The target was purine nucleoside phosphorylase from Pseudomonas.

Target sequence: MRAVEADLQTVHRADASWTARRGVACAVLTADCLPALFCDRAGSRVAAAHAGWRGLAGGVLEATLDALEVGGDELLVWLGPAIGAEVFEVGGEVREAFIGTHSEAERAFVPSANAGRYIADIYQLARIRLAARGVTAVYGGGFCTFSDPRFYSYRRANPTGRFASLVWLE

Starting binder sequence: MEKFYIIALVNIFNDGEEVEYFLAILWSKDKKPYLGALEKDDDGKFKIIRAVEKSEEELKKLTAEDLFKFLKQ

Structure prediction before any mutation:
Amino acid sequence: MRAVEADLQTVHRADASWTARRGVACAVLTADCLPALFCDRAGSRVAAAHAGWRGLAGGVLEATLDALEVGGDELLVWLGPAIGAEVFEVGGEVREAFIGTHSEAERAFVPSANAGRYIADIYQLARIRLAARGVTAVYGGGFCTFSDPRFYSYRRANPTGRFASLVWLE
Amino acid sequence: MEKFYIIALVNIFNDGEEVEYFLAILWSKDKKPYLGALEKDDDGKFKIIRAVEKSEEELKKLTAEDLFKFLKQ
């Protein structure tokens, strides 16, 4: 999984993009999946990542950090609206995918009322992975796209629209 | 005058009504964070219509209700 440099000519098939150019936006479209926006404190580069649970478990945030080539303590990350920790039911295979890489990810899951299933906190899963890379300036994550009808939610309605999260340098 | 060089933007819609809100987390050149509301002009460019300085700790604690109250001012 790789973050690609954003440009004006090509639609990239990556879940993440970055740029150091002023006036060029990185963008993600979501309805329940986690949008993550990145910038460095020096204001030299930005990135956007689309993190559904598969992309998150597969390292989309880490790939984005690798592409930015900025120390984790110099990064700011905004976690935009995603499906929230009170309603995001997943199977045990999802839990195993995260715990297998970071054992502390266990705290992001609680058993569901449905046997063998779990309620996942995708924001906490993202924070755990970011913290493992030294990124602690992480904002947002107090939203639920499913429960709050002001957001599009794929799990609530299918088909549905998507909202955009963008980041750019002025 | 370049006061901000980082903008994070969320396009939010009400269920059943398509109302566009543009929220930003803004960083000033002296590295102070702001919560901002933006409008898109007729040329499709964004301009800041409200900006309120927030500490990093305040930004970490924002709720959806805080954001919508701010956007609807």

All structures and outcomes described here are model predictions, untested by experiment.

## Positions 9 and 12

Mutating the binder from L to A at position 9 and I to Y at position 12 made it less likely to bind, by the model. On its first strand, L9 had shared backbone hydrogen bonding with target L166 and touched W168, while I12 had met target R150 and F151. The variant could not be placed reliably, so its contacts were unknown. The starting design remained the current lead.

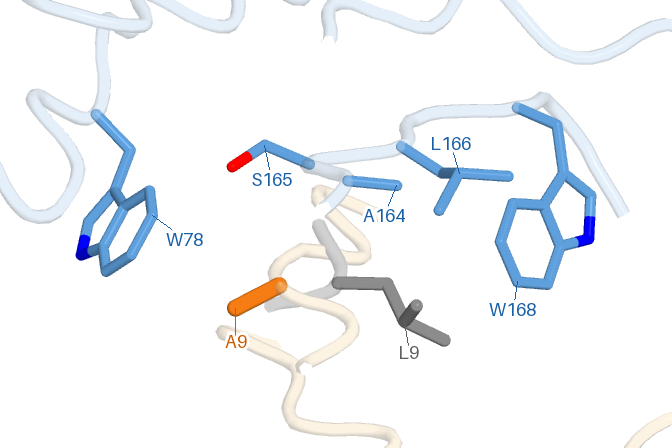
L to A at binder position 9 near target L166 and W168, with the old side chain gray, the new one orange and target residues blue. Each close-up shows one of several predicted models, with close polar atoms joined by dashes; only those that persist from model to model count as bonds in the text.

## Positions 46 and 64

F to E at position 46, with A to S at position 64, lowered the predicted likelihood of binding. Binder F46 had rested against target W168, and A64 against target F143. Polar replacements may have suited these aromatic neighbors poorly, though no dependable complex emerged.

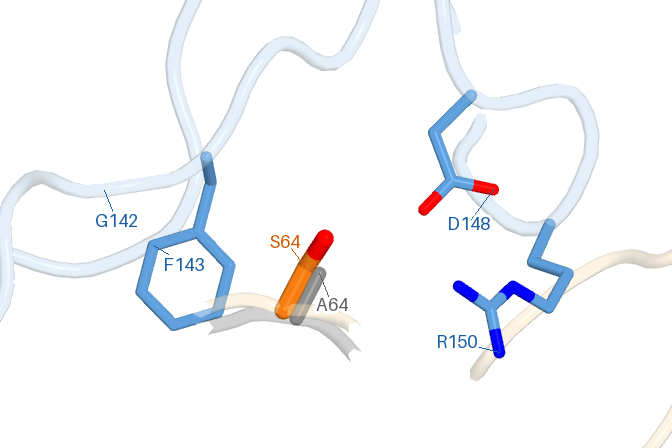
A to S at position 64, near target F143 and R150.

## Positions 9 and 11

With L to A at position 9 and N to L at position 11, the binder was about as likely to bind, by the model, and the current lead stayed. Binder A9 only grazed target L37 and L166, and L11, like N11, brushed target F163 and A164. Alanine at position 9 was therefore tolerable in this pairing.

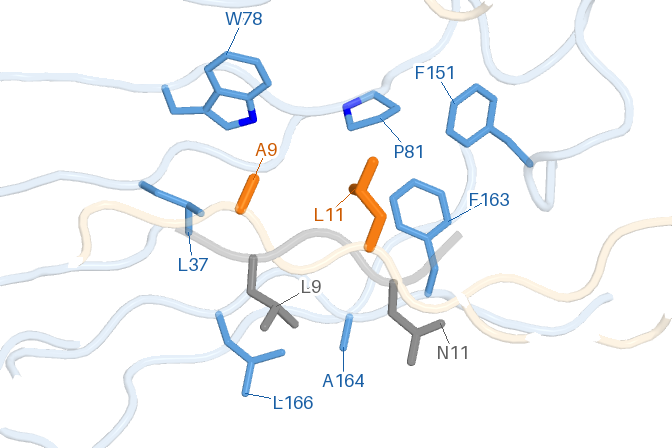
L to A at position 9 and N to L at position 11, near target L166, F163 and A164.

## Positions 5 and 27

The model rated Y to K at position 5, with W to L at position 27, less likely to bind. Binder Y5 had hydrogen-bonded to the backbone of target R41, and W27 had lain against target L76 and Y139. Both rings were lost together, and the uncertain placement left the cause open.

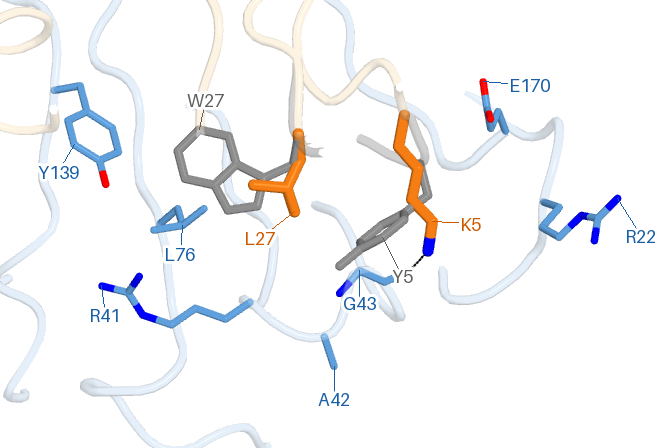
Y to K at position 5 and W to L at position 27, near target R41, L76 and Y139.

## Positions 9 and 64

L to N at position 9 and A to Y at position 64 made binding less likely in the model. No reliable arrangement was found. Asparagine may have been too polar for target L166 and W168, or tyrosine too large beside target F143.

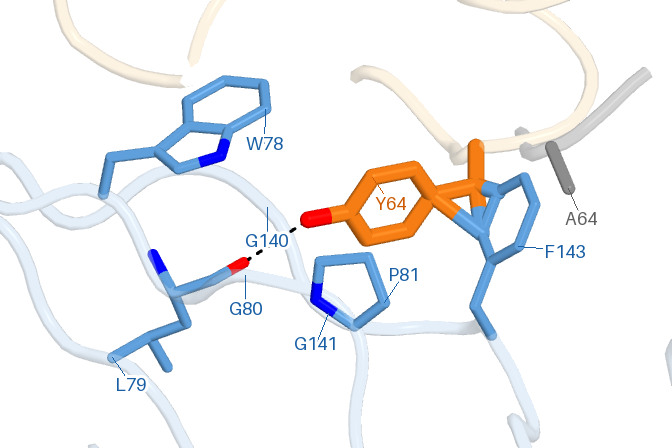
A to Y at position 64, near target W78 and F143.

## Positions 9 and 27

A variant with L to P at position 9 and W to K at position 27 was predicted to be less likely to bind. Its position was unresolved, but proline lacks a backbone NH and could have disrupted pairing with target L166. Lysine also brought charge where binder W27 had covered target L76 and Y139.

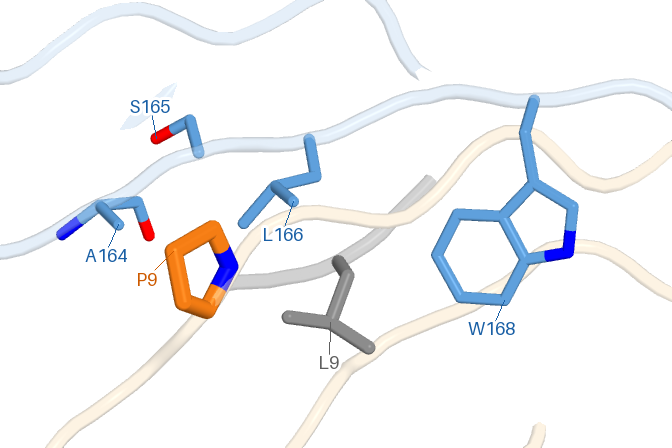
L to P at position 9, overlaid on the earlier pose near target L166 and W168.

## Positions 9 and 68

The modelled chance of binding fell with L to A at position 9 and F to L at position 68. Binder F68, on the second helix, had leaned on target R150 and F151. No trustworthy complex resulted, but the earlier tolerance of A9 cast some suspicion on losing this ring.

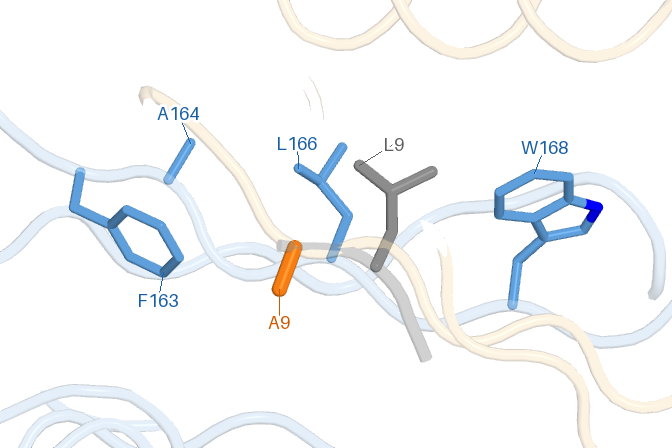
L to A at position 9, near target L166 and W168.

## Positions 60 and 68

K to E at position 60 and F to H at position 68 left the binder less likely to bind, by the model. Binder K60 had lain along target Y139, a contact the shorter glutamate might have lost, and histidine offered target F151 a more polar ring. Neither explanation could be checked without a settled pose.

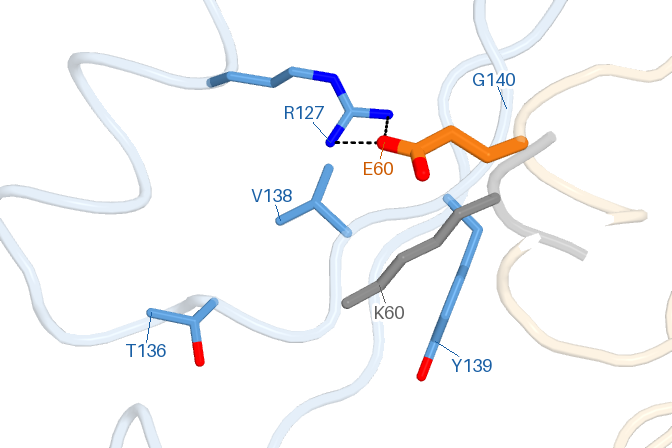
K to E at position 60, near target Y139.

## Positions 15 and 38

D to N at position 15, with L to M at position 38, left the predicted likelihood of binding essentially unchanged, and neither was kept. Binder position 15, in a loop, had no lasting target contact before or after, and M38 lost only a faint touch on target W168.

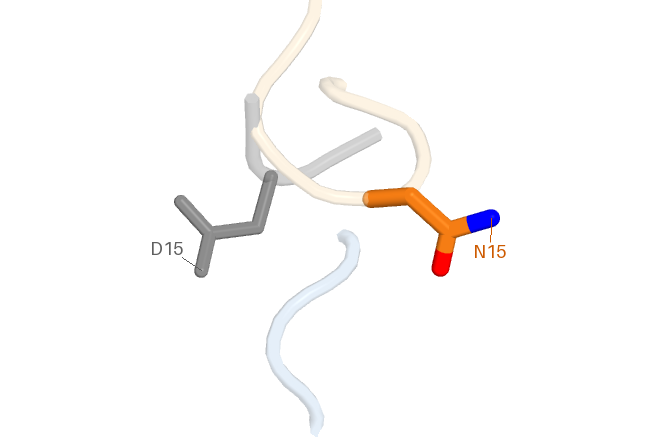
D to N at position 15, with the old binder overlaid on the new pose and no target residue close enough to draw.

## Positions 15 and 64

By the model, D to W at position 15 and A to F at position 64 made binding less likely. The complex was uncertain. Since binder D15 had made no stable contact, crowding between F64 and target F143 was a plausible cause.

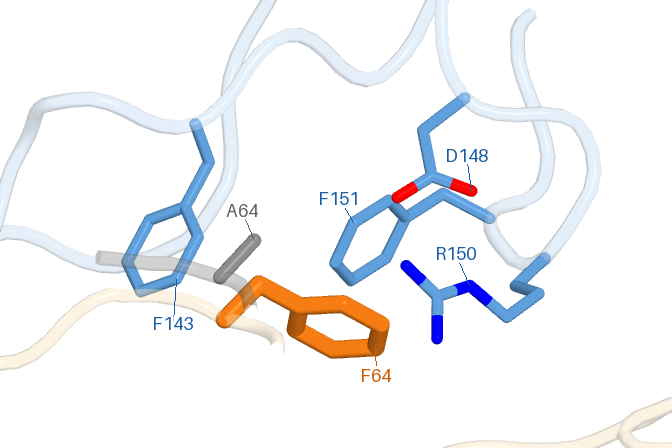
A to F at position 64, near target F143 and F151.

## Positions 6 and 68

Binding became less likely in the model after I to N at position 6 and F to Q at position 68. Binder I6 had only skimmed target V167 and W168, whereas F68 had sat against target R150 and F151. Either polar replacement could have explained the failure to find a credible pose.

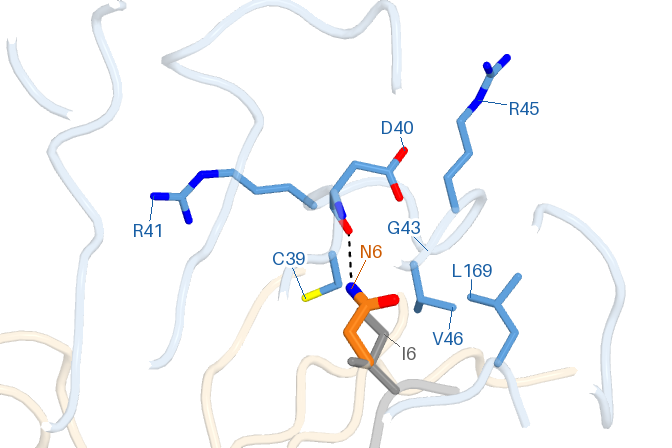
I to N at position 6, near target C39, G43 and V46.

## Positions 13 and 68

F to Y at position 13 and F to V at position 68 gave a variant predicted less likely to bind. Binder F13 had bonded through its backbone to target R150 and touched Y152. Placement was unreliable, but tyrosine preserved the ring, making the smaller V68 the likelier cause.

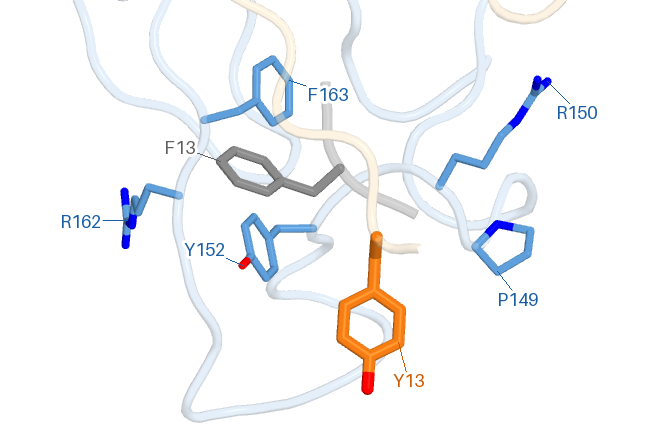
F to Y at position 13, near target R150 and Y152.

## Positions 5 and 8

Y to K at position 5 and A to M at position 8 made the binder far more likely to bind, by the model, and this variant became the current lead. Binder A8 had scarcely reached target L37 and L166; M8 nestled against target L37, F38, C39 and V167, apparently filling a hydrophobic space. Binder K5 gave up the bond to target R41 for backbone hydrogen bonding with target E170, although it approached the like-charged R22. Binder N14 also gained contact with target R150. Better filling and longer strand pairing could both have helped.

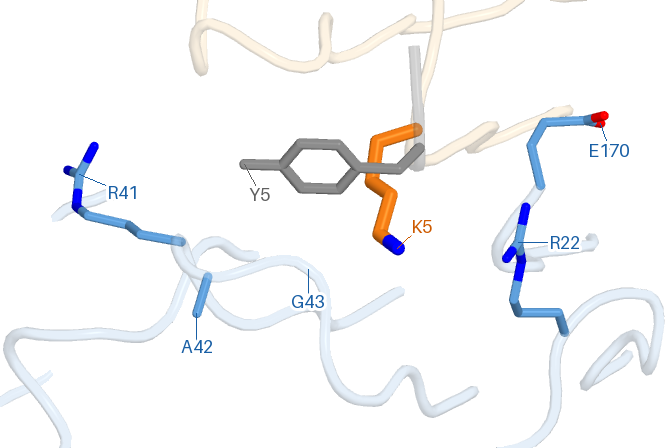
Y to K at position 5, near target R22, G43 and E170.

## Positions 5 and 8 again

K to Y at position 5, with M to F at position 8, was far less likely to bind than the current lead, by the model. Binder Y5 lacked the backbone bond to target E170, and F8 met target W78 instead of the patch around L37. The rigid ring perhaps could not fit where flexible methionine had. Binder I6 and N14 also lost contact with target G43 and R150, respectively.

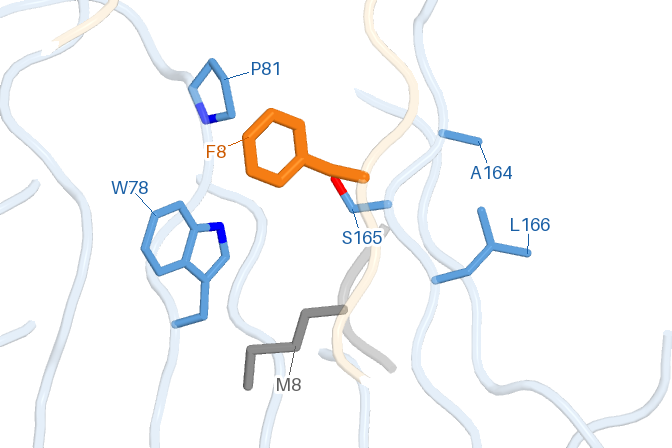
M to F at position 8 near target W78 and L166, with the old binder overlaid on the new pose.

## Positions 10 and 62

The predicted likelihood of binding dropped sharply with V to Q at position 10 and L to K at position 62. Binder V10 had fitted against target P81 and S165, while L62 had just reached target G141. Glutamine may have been too long for that space, but no reliable structure supported the idea.

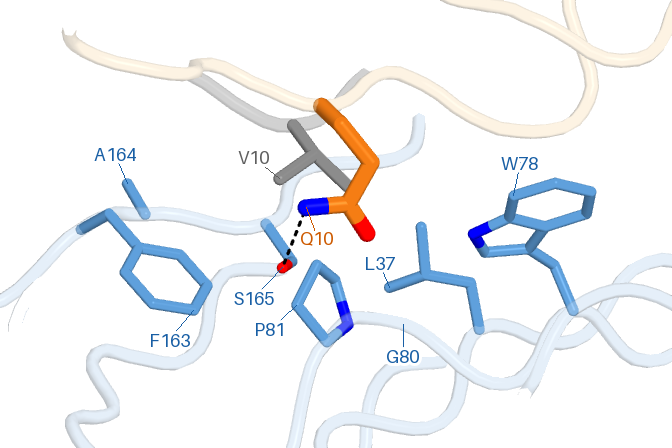
V to Q at position 10, near target P81 and S165.

## Positions 7 and 67

I to D at position 7 and L to M at position 67 made binding much less likely in the model. Binder I7 had paired through its backbone with target W168 and lain against it and E170; L67 had touched target F143. The pose was uncertain, but aspartate, a poor strand former that could repel E170, seemed the more disruptive mutation.

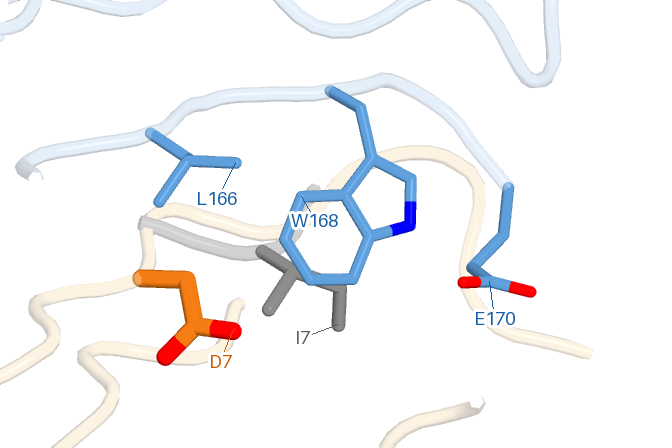
I to D at position 7, overlaid on the earlier pose near target W168 and E170.

## Positions 6 and 24

With I to V at position 6 and A to G at position 24, the binder was more likely to bind, by the model, and became the current lead. Binder V6 kept I6's contact with target C39 but not G43, and position 24 made no persistent contact either way. Binder W27 gained target C39, while V10 lost target P81. These shifts did not clearly explain the gain.

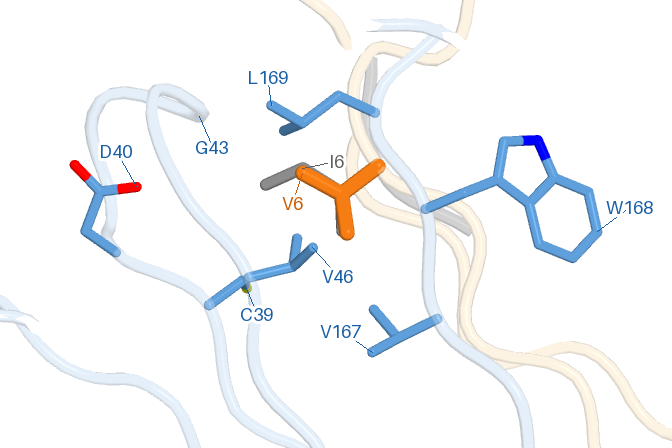
I to V at position 6, near target C39 and G43.

## Positions 10 and 27

V to S at position 10 and W to L at position 27 raised the modelled likelihood of binding, and both were kept. Binder V10 had been only loosely engaged; S10 hydrogen-bonded to target W78 and S165 and touched P81, suggesting that a small hydroxyl side chain suited this spot. Binder L27 exchanged tryptophan's contacts with target C39, L76 and Y139 for R41. Binder N11 gained a hydrogen bond to target Y154 and V6 regained G43, while binder residues 12 to 14 lost contacts with target R150, F151 and Y152. K5 and L27 had fared worse together in the starting design, so their effect seemed to depend on the surrounding sequence.

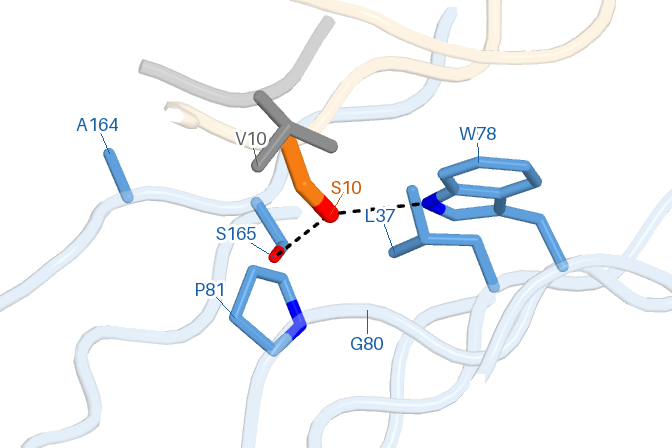
V to S at position 10, near target W78, P81 and S165.

## What the predictions favored

That last variant was the best overall, far more likely to bind than the starting design, by the model. It carried K5, V6, M8, S10, G24 and L27.

Final binder sequence: MEKFKVIMLSNIFNDGEEVEYFLGILLSKDKKPYLGALEKDDDGKFKIIRAVEKSEEELKKLTAEDLFKFLKQ

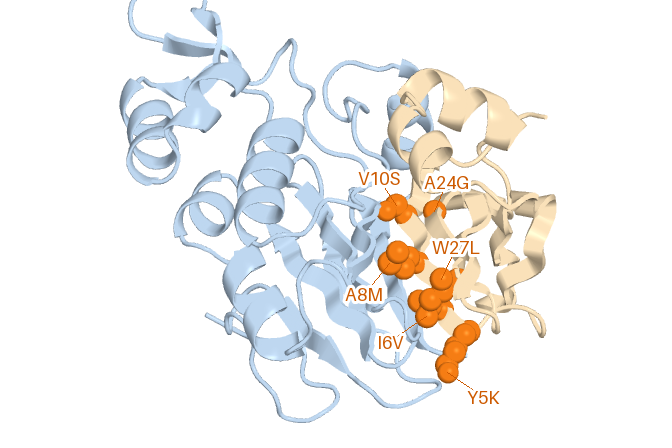
The final complex, with the target pale blue, the binder pale orange and side chains that differ from the start as orange spheres.

The predictions favored a binder strand whose backbone, at positions 5, 7, 9 and 11, paired with target E170, W168, L166 and A164. Along it, they favored a flexible hydrophobic side chain at position 8 for the patch around target L37 and V167, nonpolar residues at 6 and 7, and a small hydrogen-bonding residue at 10 for target W78 and S165.

Elsewhere, binder F46 covered target W168, while E56 formed a salt bridge with target R41 and joined L59 and K60 around target Y139. Binder A64, L67 and F68 gathered around target F143, and E65 formed a salt bridge with target R150. Every variant that replaced A64 or F68 was predicted to fare worse, favoring a small nonpolar residue and a phenyl ring there.

Because mutations came in pairs, individual blame remained an inference. With that caveat, the predictions argued against proline or aspartate in the pairing strand, a rigid ring at position 8, a long side chain at 10, and polar or bulky replacements at 64.